# Mutating a minibinder against a glycerol dehydratase reactivation factor

The target is the small subunit of the glycerol dehydratase reactivation factor from Fusobacteriaceae.

Target sequence: MDNRPNITLFCSDNIDREYINEILWGIEEEEIPYLLKIVPSKEVVKENYVSGTLEIGIGVLENGDALLTTRKYDKEYIQKANIFVEKNKLRDLGSNGARLVKGLPLR

Starting binder: MILVDIILDVPLPDGAHYGQHVRRRADLPEVRDALARGGRLRVTRLHPDGSAEAETADGRRLPLSAAQVEAIVERVFSPLQRRWWRALLEEVRR

Predicted structure:
Amino acid sequence: MDNRPNITLFCSDNIDREYINEILWGIEEEEIPYLLKIVPSKEVVKENYVSGTLEIGIGVLENGDALLTTRKYDKEYIQKANIFVEKNKLRDLGSNGARLVKGLPLR
Amino acid sequence: MILVDIILDVPLPDGAHYGQHVRRRADLPEVRDALARGGRLRVTRLHPDGSAEAETADGRRLPLSAAQVEAIVERVFSPLQRRWWRALLEEVRR
């Protein structure tokens, strides 16, 4: 068994972690863990957070946009929410990331 | 019983943090004093022997014995979350 979670969140290092807590709580509602990487903003690119065996990822950009995507998705993101001005959408974005891992319908 | 909020935030050798939020109403007398301010513990290190380091909601460092960690996992984690916790412990033991 792979001991690493199937969902990765890359977060720009300028972001205070309290602003992504609702995303993480959305993942918690689905009872799966995640990998979190705090990186320089230029490294928050789809090629990094959905690379290799990482099929599901969330990138939190320097401007606060949280982008949920999959490796196979042909556009930049499936779902987007800004952590500063769209706080009410963050729980669902996290839950949907976890639901993609589990193969469940999105909310 | 109180609402217990456990946050796993365990750094791995490659710089990633293994994260999981676990929330449940539970009675945890083994860590009663630490939970007096709202029942939140942030686990920042898990040792190979099963003990851990945590931070309380008010920012105090709280070492946890292996027995205390096992009590938290048994009483707060769901069966799926326990499966992942064991996987995390295996990762730490490598």

All structures and binding outcomes here are computed, and none is measured.

## The binder's strands and their surroundings

The first candidate combines L12I, Q20M and R42T. In the starting design, our baseline, binder Leu12 grazes target Arg4 and Leu35, Gln20 rests on target Pro33, and Arg42 lies near target Arg17. The predicted change in binding is negligible, and the baseline stays. Met20 keeps the proline contact, while Thr42 removes a pairing of like charges without evident benefit.

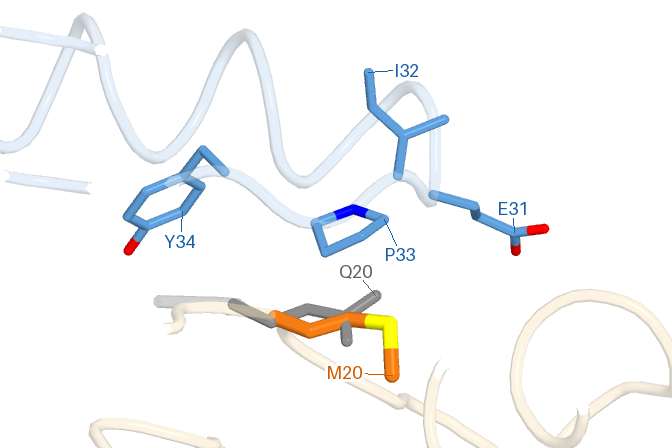
Q20M beside target Glu31 to Tyr34, with the old side chain gray, the new one orange and target residues blue. The close-ups each come from a single predicted structure, whose polar contacts are dashed; the text goes by what most predictions agree on, which may be fewer bonds.

Next come L12I, Q20N and S78A, the last replacing a loop serine hydrogen-bonded to target Glu31. Introducing them lowers predicted affinity, so they are dropped. Asn20 still meets target Pro33, but Ala78 lacks the bonding hydroxyl. That bond also vanished in the previous candidate, so its loss alone is an unconvincing explanation.

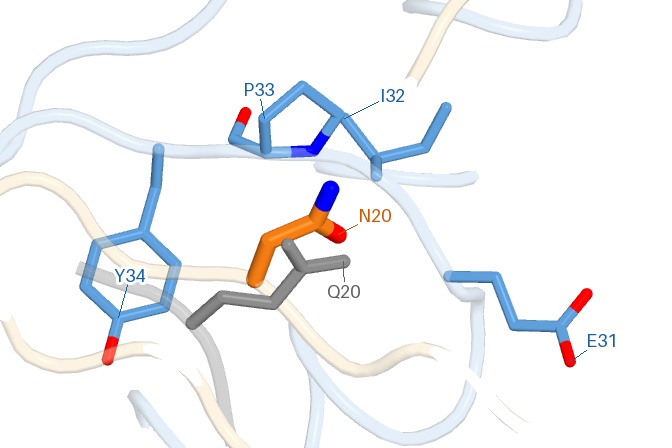
Q20N beside target Glu31 to Tyr34.

A16K and Q20F alter second-strand residues that lie against target Lys37 and Pro33, respectively. If both are made, binding is expected to be far poorer. No reliable binding arrangement emerges. A lysine beside target Lys37 could bring repulsion, though the bulky phenylalanine may also contribute.

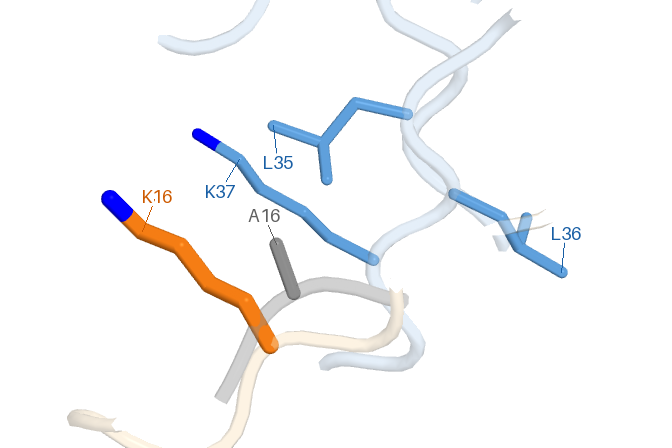
A16K with target Leu35, Leu36 and Lys37.

R23V replaces a second-strand arginine that forms a salt bridge with target Glu28. The computed effect on binding is essentially nil, and Arg23 stays. Val23 makes no lasting target contact, which suggests that the bridge is dispensable in this baseline.

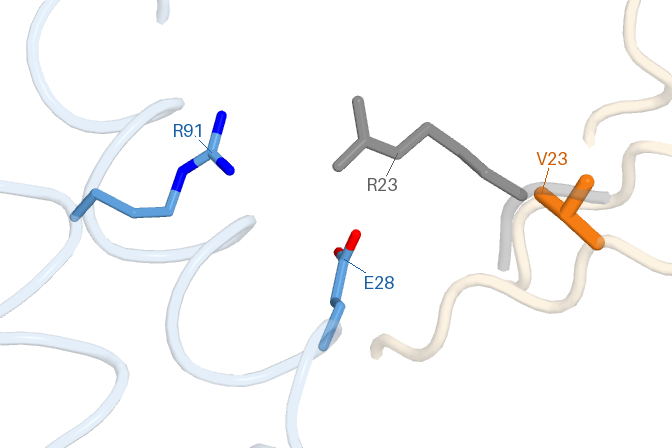
R23V with target Glu28 and Arg91.

## Around target Leu35 and Leu36

Y18R changes the second-strand tyrosine resting on target Pro5 and Pro33. Introducing it raises predicted affinity, making this the baseline. The binder shifts: Arg18 lies against target Leu35, and binder Trp84 gains a backbone hydrogen bond with target Arg4. The repositioning may outweigh both the like charges of Arg18 and target Arg4 and the loss of binder Asp14's salt bridge.

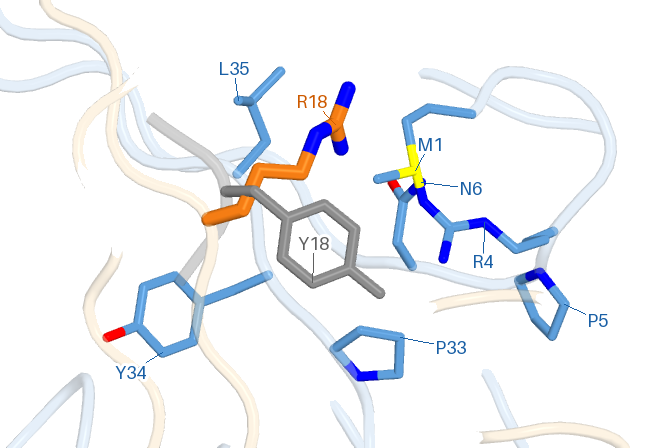
Y18R amid target residues including Arg4, Pro5, Pro33 and Leu35.

R18L then replaces that arginine on target Leu35 with an uncharged side chain. With this mutation, binding is expected to be far poorer, so Arg18 stays. The binder moves again, Leu18 meets target Pro5, and Trp84 loses its new hydrogen bond. Hydrophobicity alone apparently does not satisfy this position.

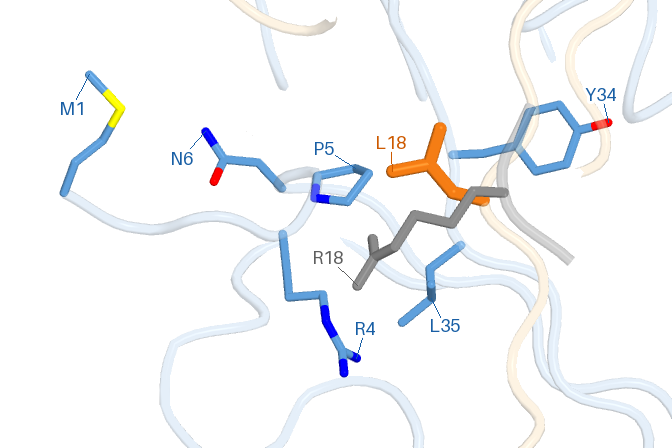
R18L near target Arg4, Pro5, Tyr34 and Leu35.

H17G removes the side chain of binder His17, whose backbone hydrogen-bonds to that of target Leu36. The predicted change is a large decrease in binding, with no dependable placement of the binder. Glycine can form the same bond, but its flexibility probably destabilizes the strand presenting it.

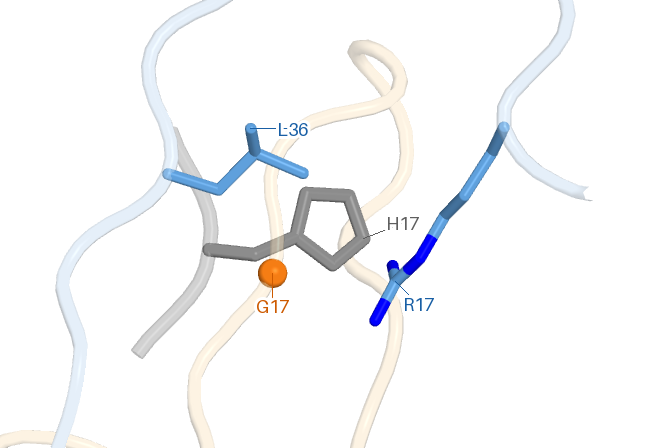
H17G with target Arg17 and Leu36.

L12F enlarges a first-strand leucine that only brushes target Leu35. Introducing it sharply reduces predicted affinity and leaves the binding arrangement uncertain. Isoleucine was tolerated in the first candidate, so the aromatic ring may simply be too large here.

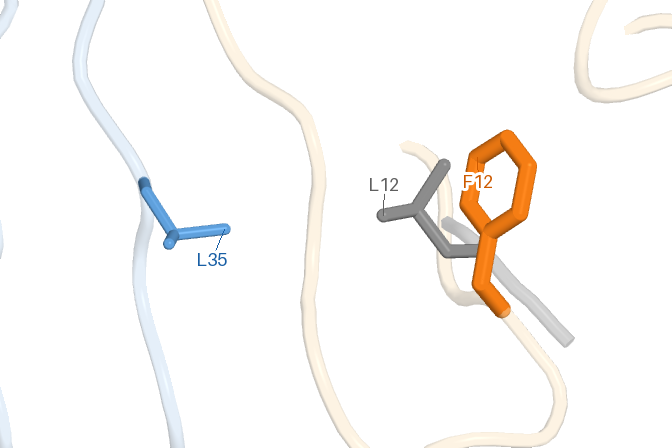
L12F beside target Leu35.

A16G removes the methyl group from binder Ala16, which lightly touches target Leu35, Leu36 and Lys37. If it is made, binding is expected to be poorer. Gly16 no longer reaches Leu35 and may also loosen the strand.

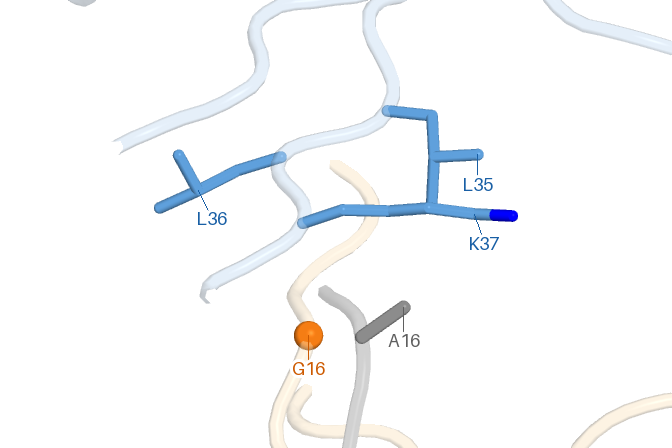
A16G with target Leu35, Leu36 and Lys37.

A16L enlarges the same alanine, while L88G changes a third-helix leucine with no persistent target contact. The computed result is a large loss of binding, and the complex cannot be modelled reliably. Leu16 might crowd the interface, or Gly88 might weaken the helix; this candidate cannot separate the two.

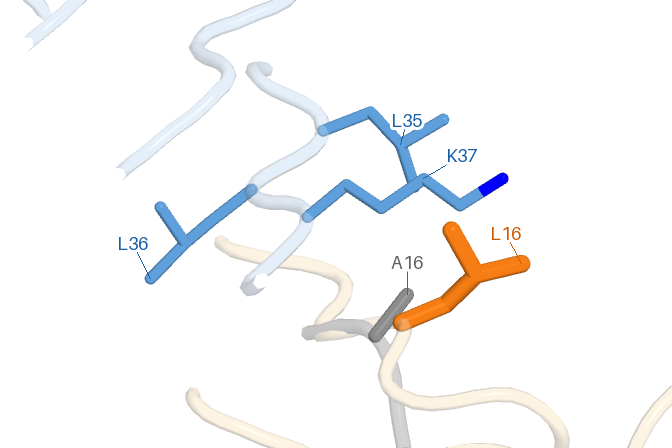
A16L with target Leu35, Leu36 and Lys37.

## From target Glu28 to the paired strands

I7K, made on the baseline that still carries only Y18R, replaces a first-strand isoleucine just within reach of target Glu28. Introducing it increases predicted affinity, and it is kept. Lys7 lies against the glutamate and forms a salt bridge with it. A long, positive side chain seems well suited to this acidic spot on the target's helix.

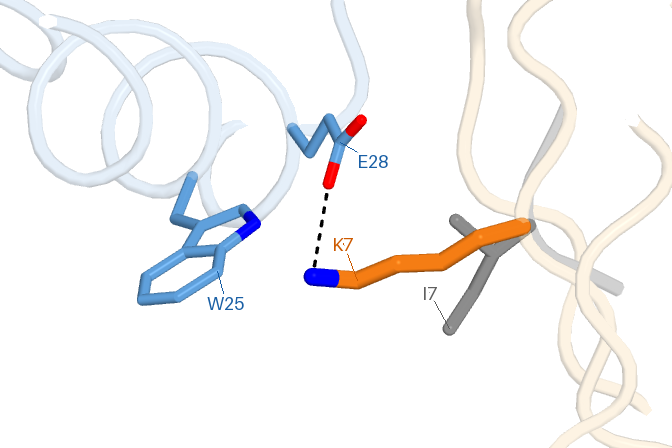
I7K with target Trp25 and Glu28.

R18Y, Q20L and H21R change second-strand residues touching target Leu35, Pro33 and Glu28, respectively. With all three, binding is expected to be better, and the baseline takes them on. The binder shifts, letting Tyr18 cover target Pro5, Pro33 and Leu35, while Leu20 spans target Glu31, Ile32 and Pro33. Arg21 stays against target Glu28. Broader packing may explain the gain, but no single mutation can claim it.

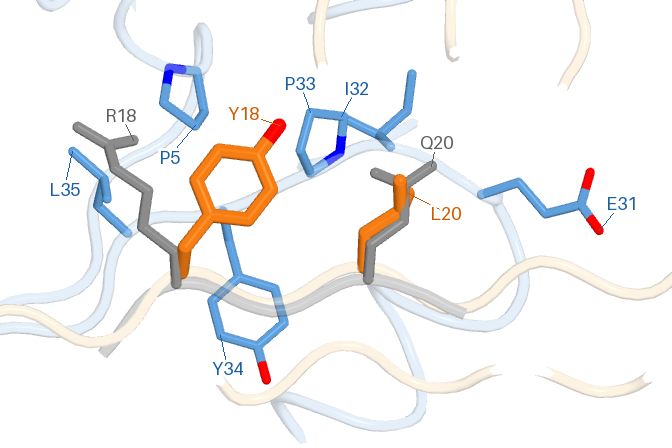
R18Y and Q20L with target Pro5 and Glu31 to Leu35.

H17R and R21M alter the binder's backbone partner for target Leu36 and its arginine resting on target Glu28. The predicted change in binding is an increase, so both carry forward. The backbone bond persists and Met21 keeps the glutamate contact, while binder Arg17 now approaches the like-charged target Arg17. These contacts do not explain the gain.

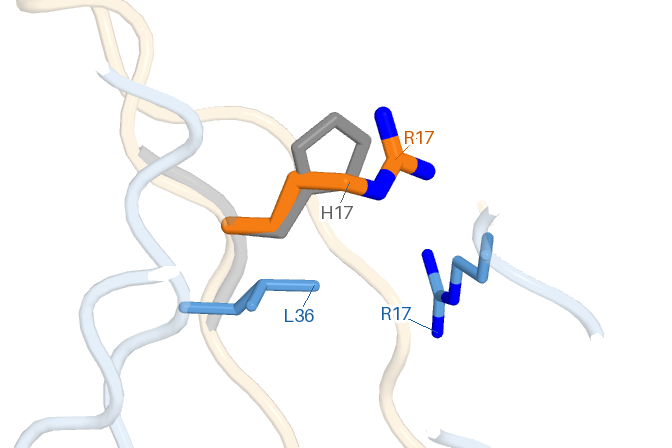
H17R with target Arg17 and Leu36.

## Along target Glu31 to Tyr34

L20Y and V22T replace the leucine spanning target Glu31 to Pro33 and a valine that grazes Glu31. Introducing them leaves predicted affinity about unchanged, and neither is kept. Tyr20 covers the same residues and Thr22 hydrogen-bonds to target Glu31, a gain perhaps offset by binder Trp84 losing target Ile32.

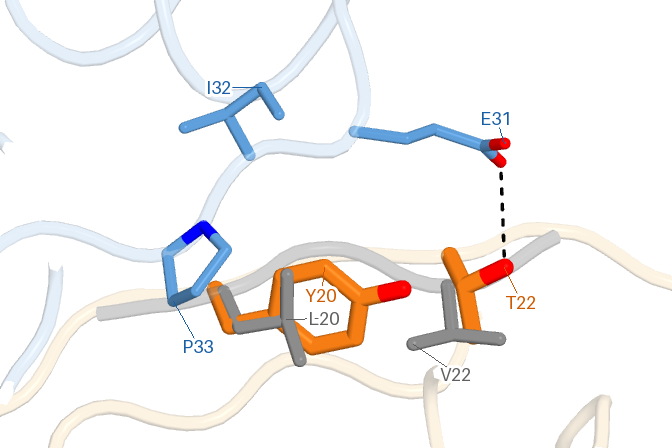
L20Y and V22T with target Glu31, Ile32 and Pro33.

G19A and R23L change a glycine paired with the backbone of target Tyr34 and an arginine that now only skims target Glu31. If both are made, binding is expected to be far poorer. Ala19 keeps the backbone bond and adds packing against Tyr34, and binder Arg24 gains a salt bridge to target Glu31. The added methyl might strain the strand pairing, but the contacts show no clear cause, and Leu23 may share responsibility.

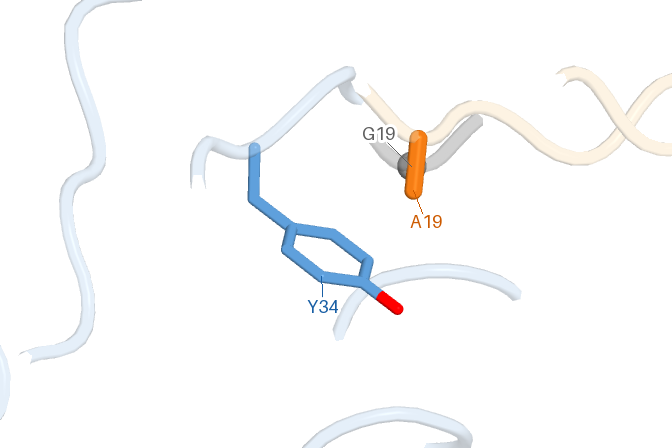
G19A beside target Tyr34.

L20Q restores the original glutamine where leucine covers target Glu31 to Pro33. The computed change in binding is negligible, and Leu20 stays. Gln20 still meets target Pro33 and hydrogen-bonds to the backbone of Glu31, a residue that binder Gln81 now bonds to as well. Polar contacts appear to compensate for reduced packing.

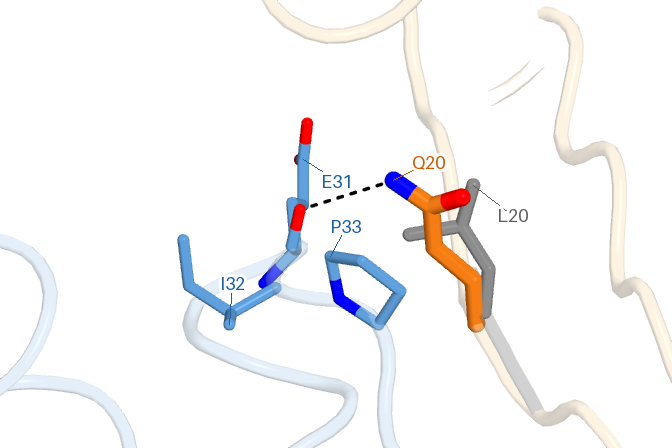
L20Q with target Glu31, Ile32 and Pro33.

W84L shrinks the third-helix tryptophan lying against target Ile32 and Pro33. Introducing it greatly decreases predicted affinity. Leu84 retains only Pro33, and binder Leu20 also loses target Ile32. The broad indole ring probably both covers this loop and supports neighbouring packing.

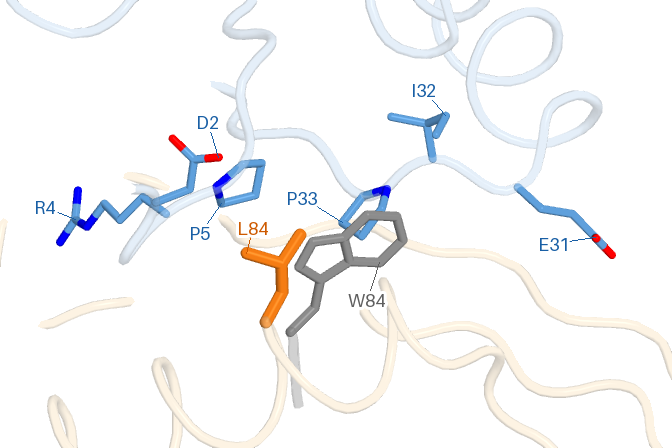
W84L near target Arg4, Pro5 and Glu31 to Pro33.

R23H replaces the binder arginine that skims target Glu31. With it, binding is expected to be poorer, so the baseline stands. His23 makes a backbone hydrogen bond with that glutamate, which leaves the decline unexplained.

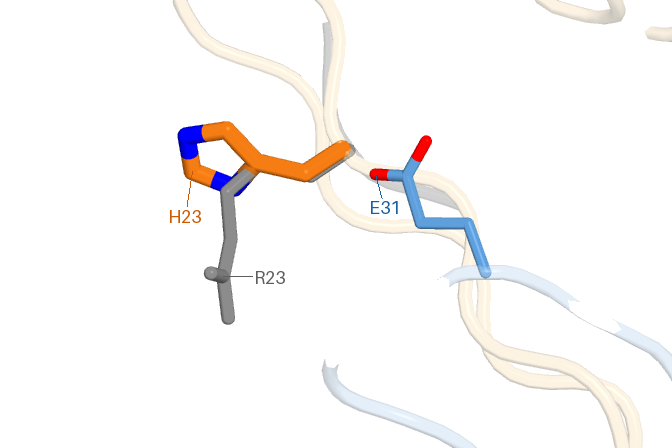
R23H beside target Glu31.

## The interface as a whole

The best design carries I7K, H17R, Q20L and H21M relative to the start, with position 18 back at tyrosine. It is predicted to bind far better than the starting binder, through a confidently modelled interface.

Final binder: MILVDIKLDVPLPDGARYGLMVRRRADLPEVRDALARGGRLRVTRLHPDGSAEAETADGRRLPLSAAQVEAIVERVFSPLQRRWWRALLEEVRR

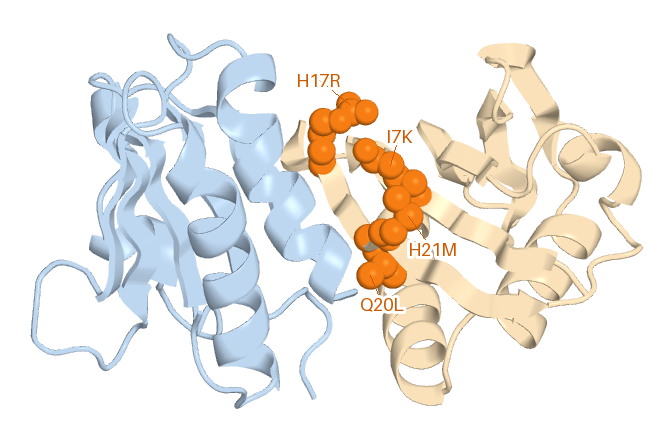
The final complex, with the target pale blue, the binder pale orange and side chains that differ from the start as orange spheres.

The predictions favor a binder strand whose backbone pairs with target Leu36 and Tyr34 through positions 17 and 19, with arginine at 17, glycine at 19 and a small alanine at 16. They also favor a large aromatic, Trp84, over target Ile32 and Pro33, and a positive Lys7 at target Glu28, where Met21 also rests. Binder Asp14 and Glu91 form salt bridges with target Arg4, though neither was varied.

Binder position 18 does best with tyrosine or arginine reaching target Leu35, depending on its neighbours. Position 20 is more permissive, with leucine and glutamine faring alike.

The predictions argue against glycine at binder position 16 or 17, phenylalanine at 12, leucine at 18 or 84, and histidine at 23. Large residues at 16 and alanine at 19 are also suspect, though they were tried only alongside other mutations.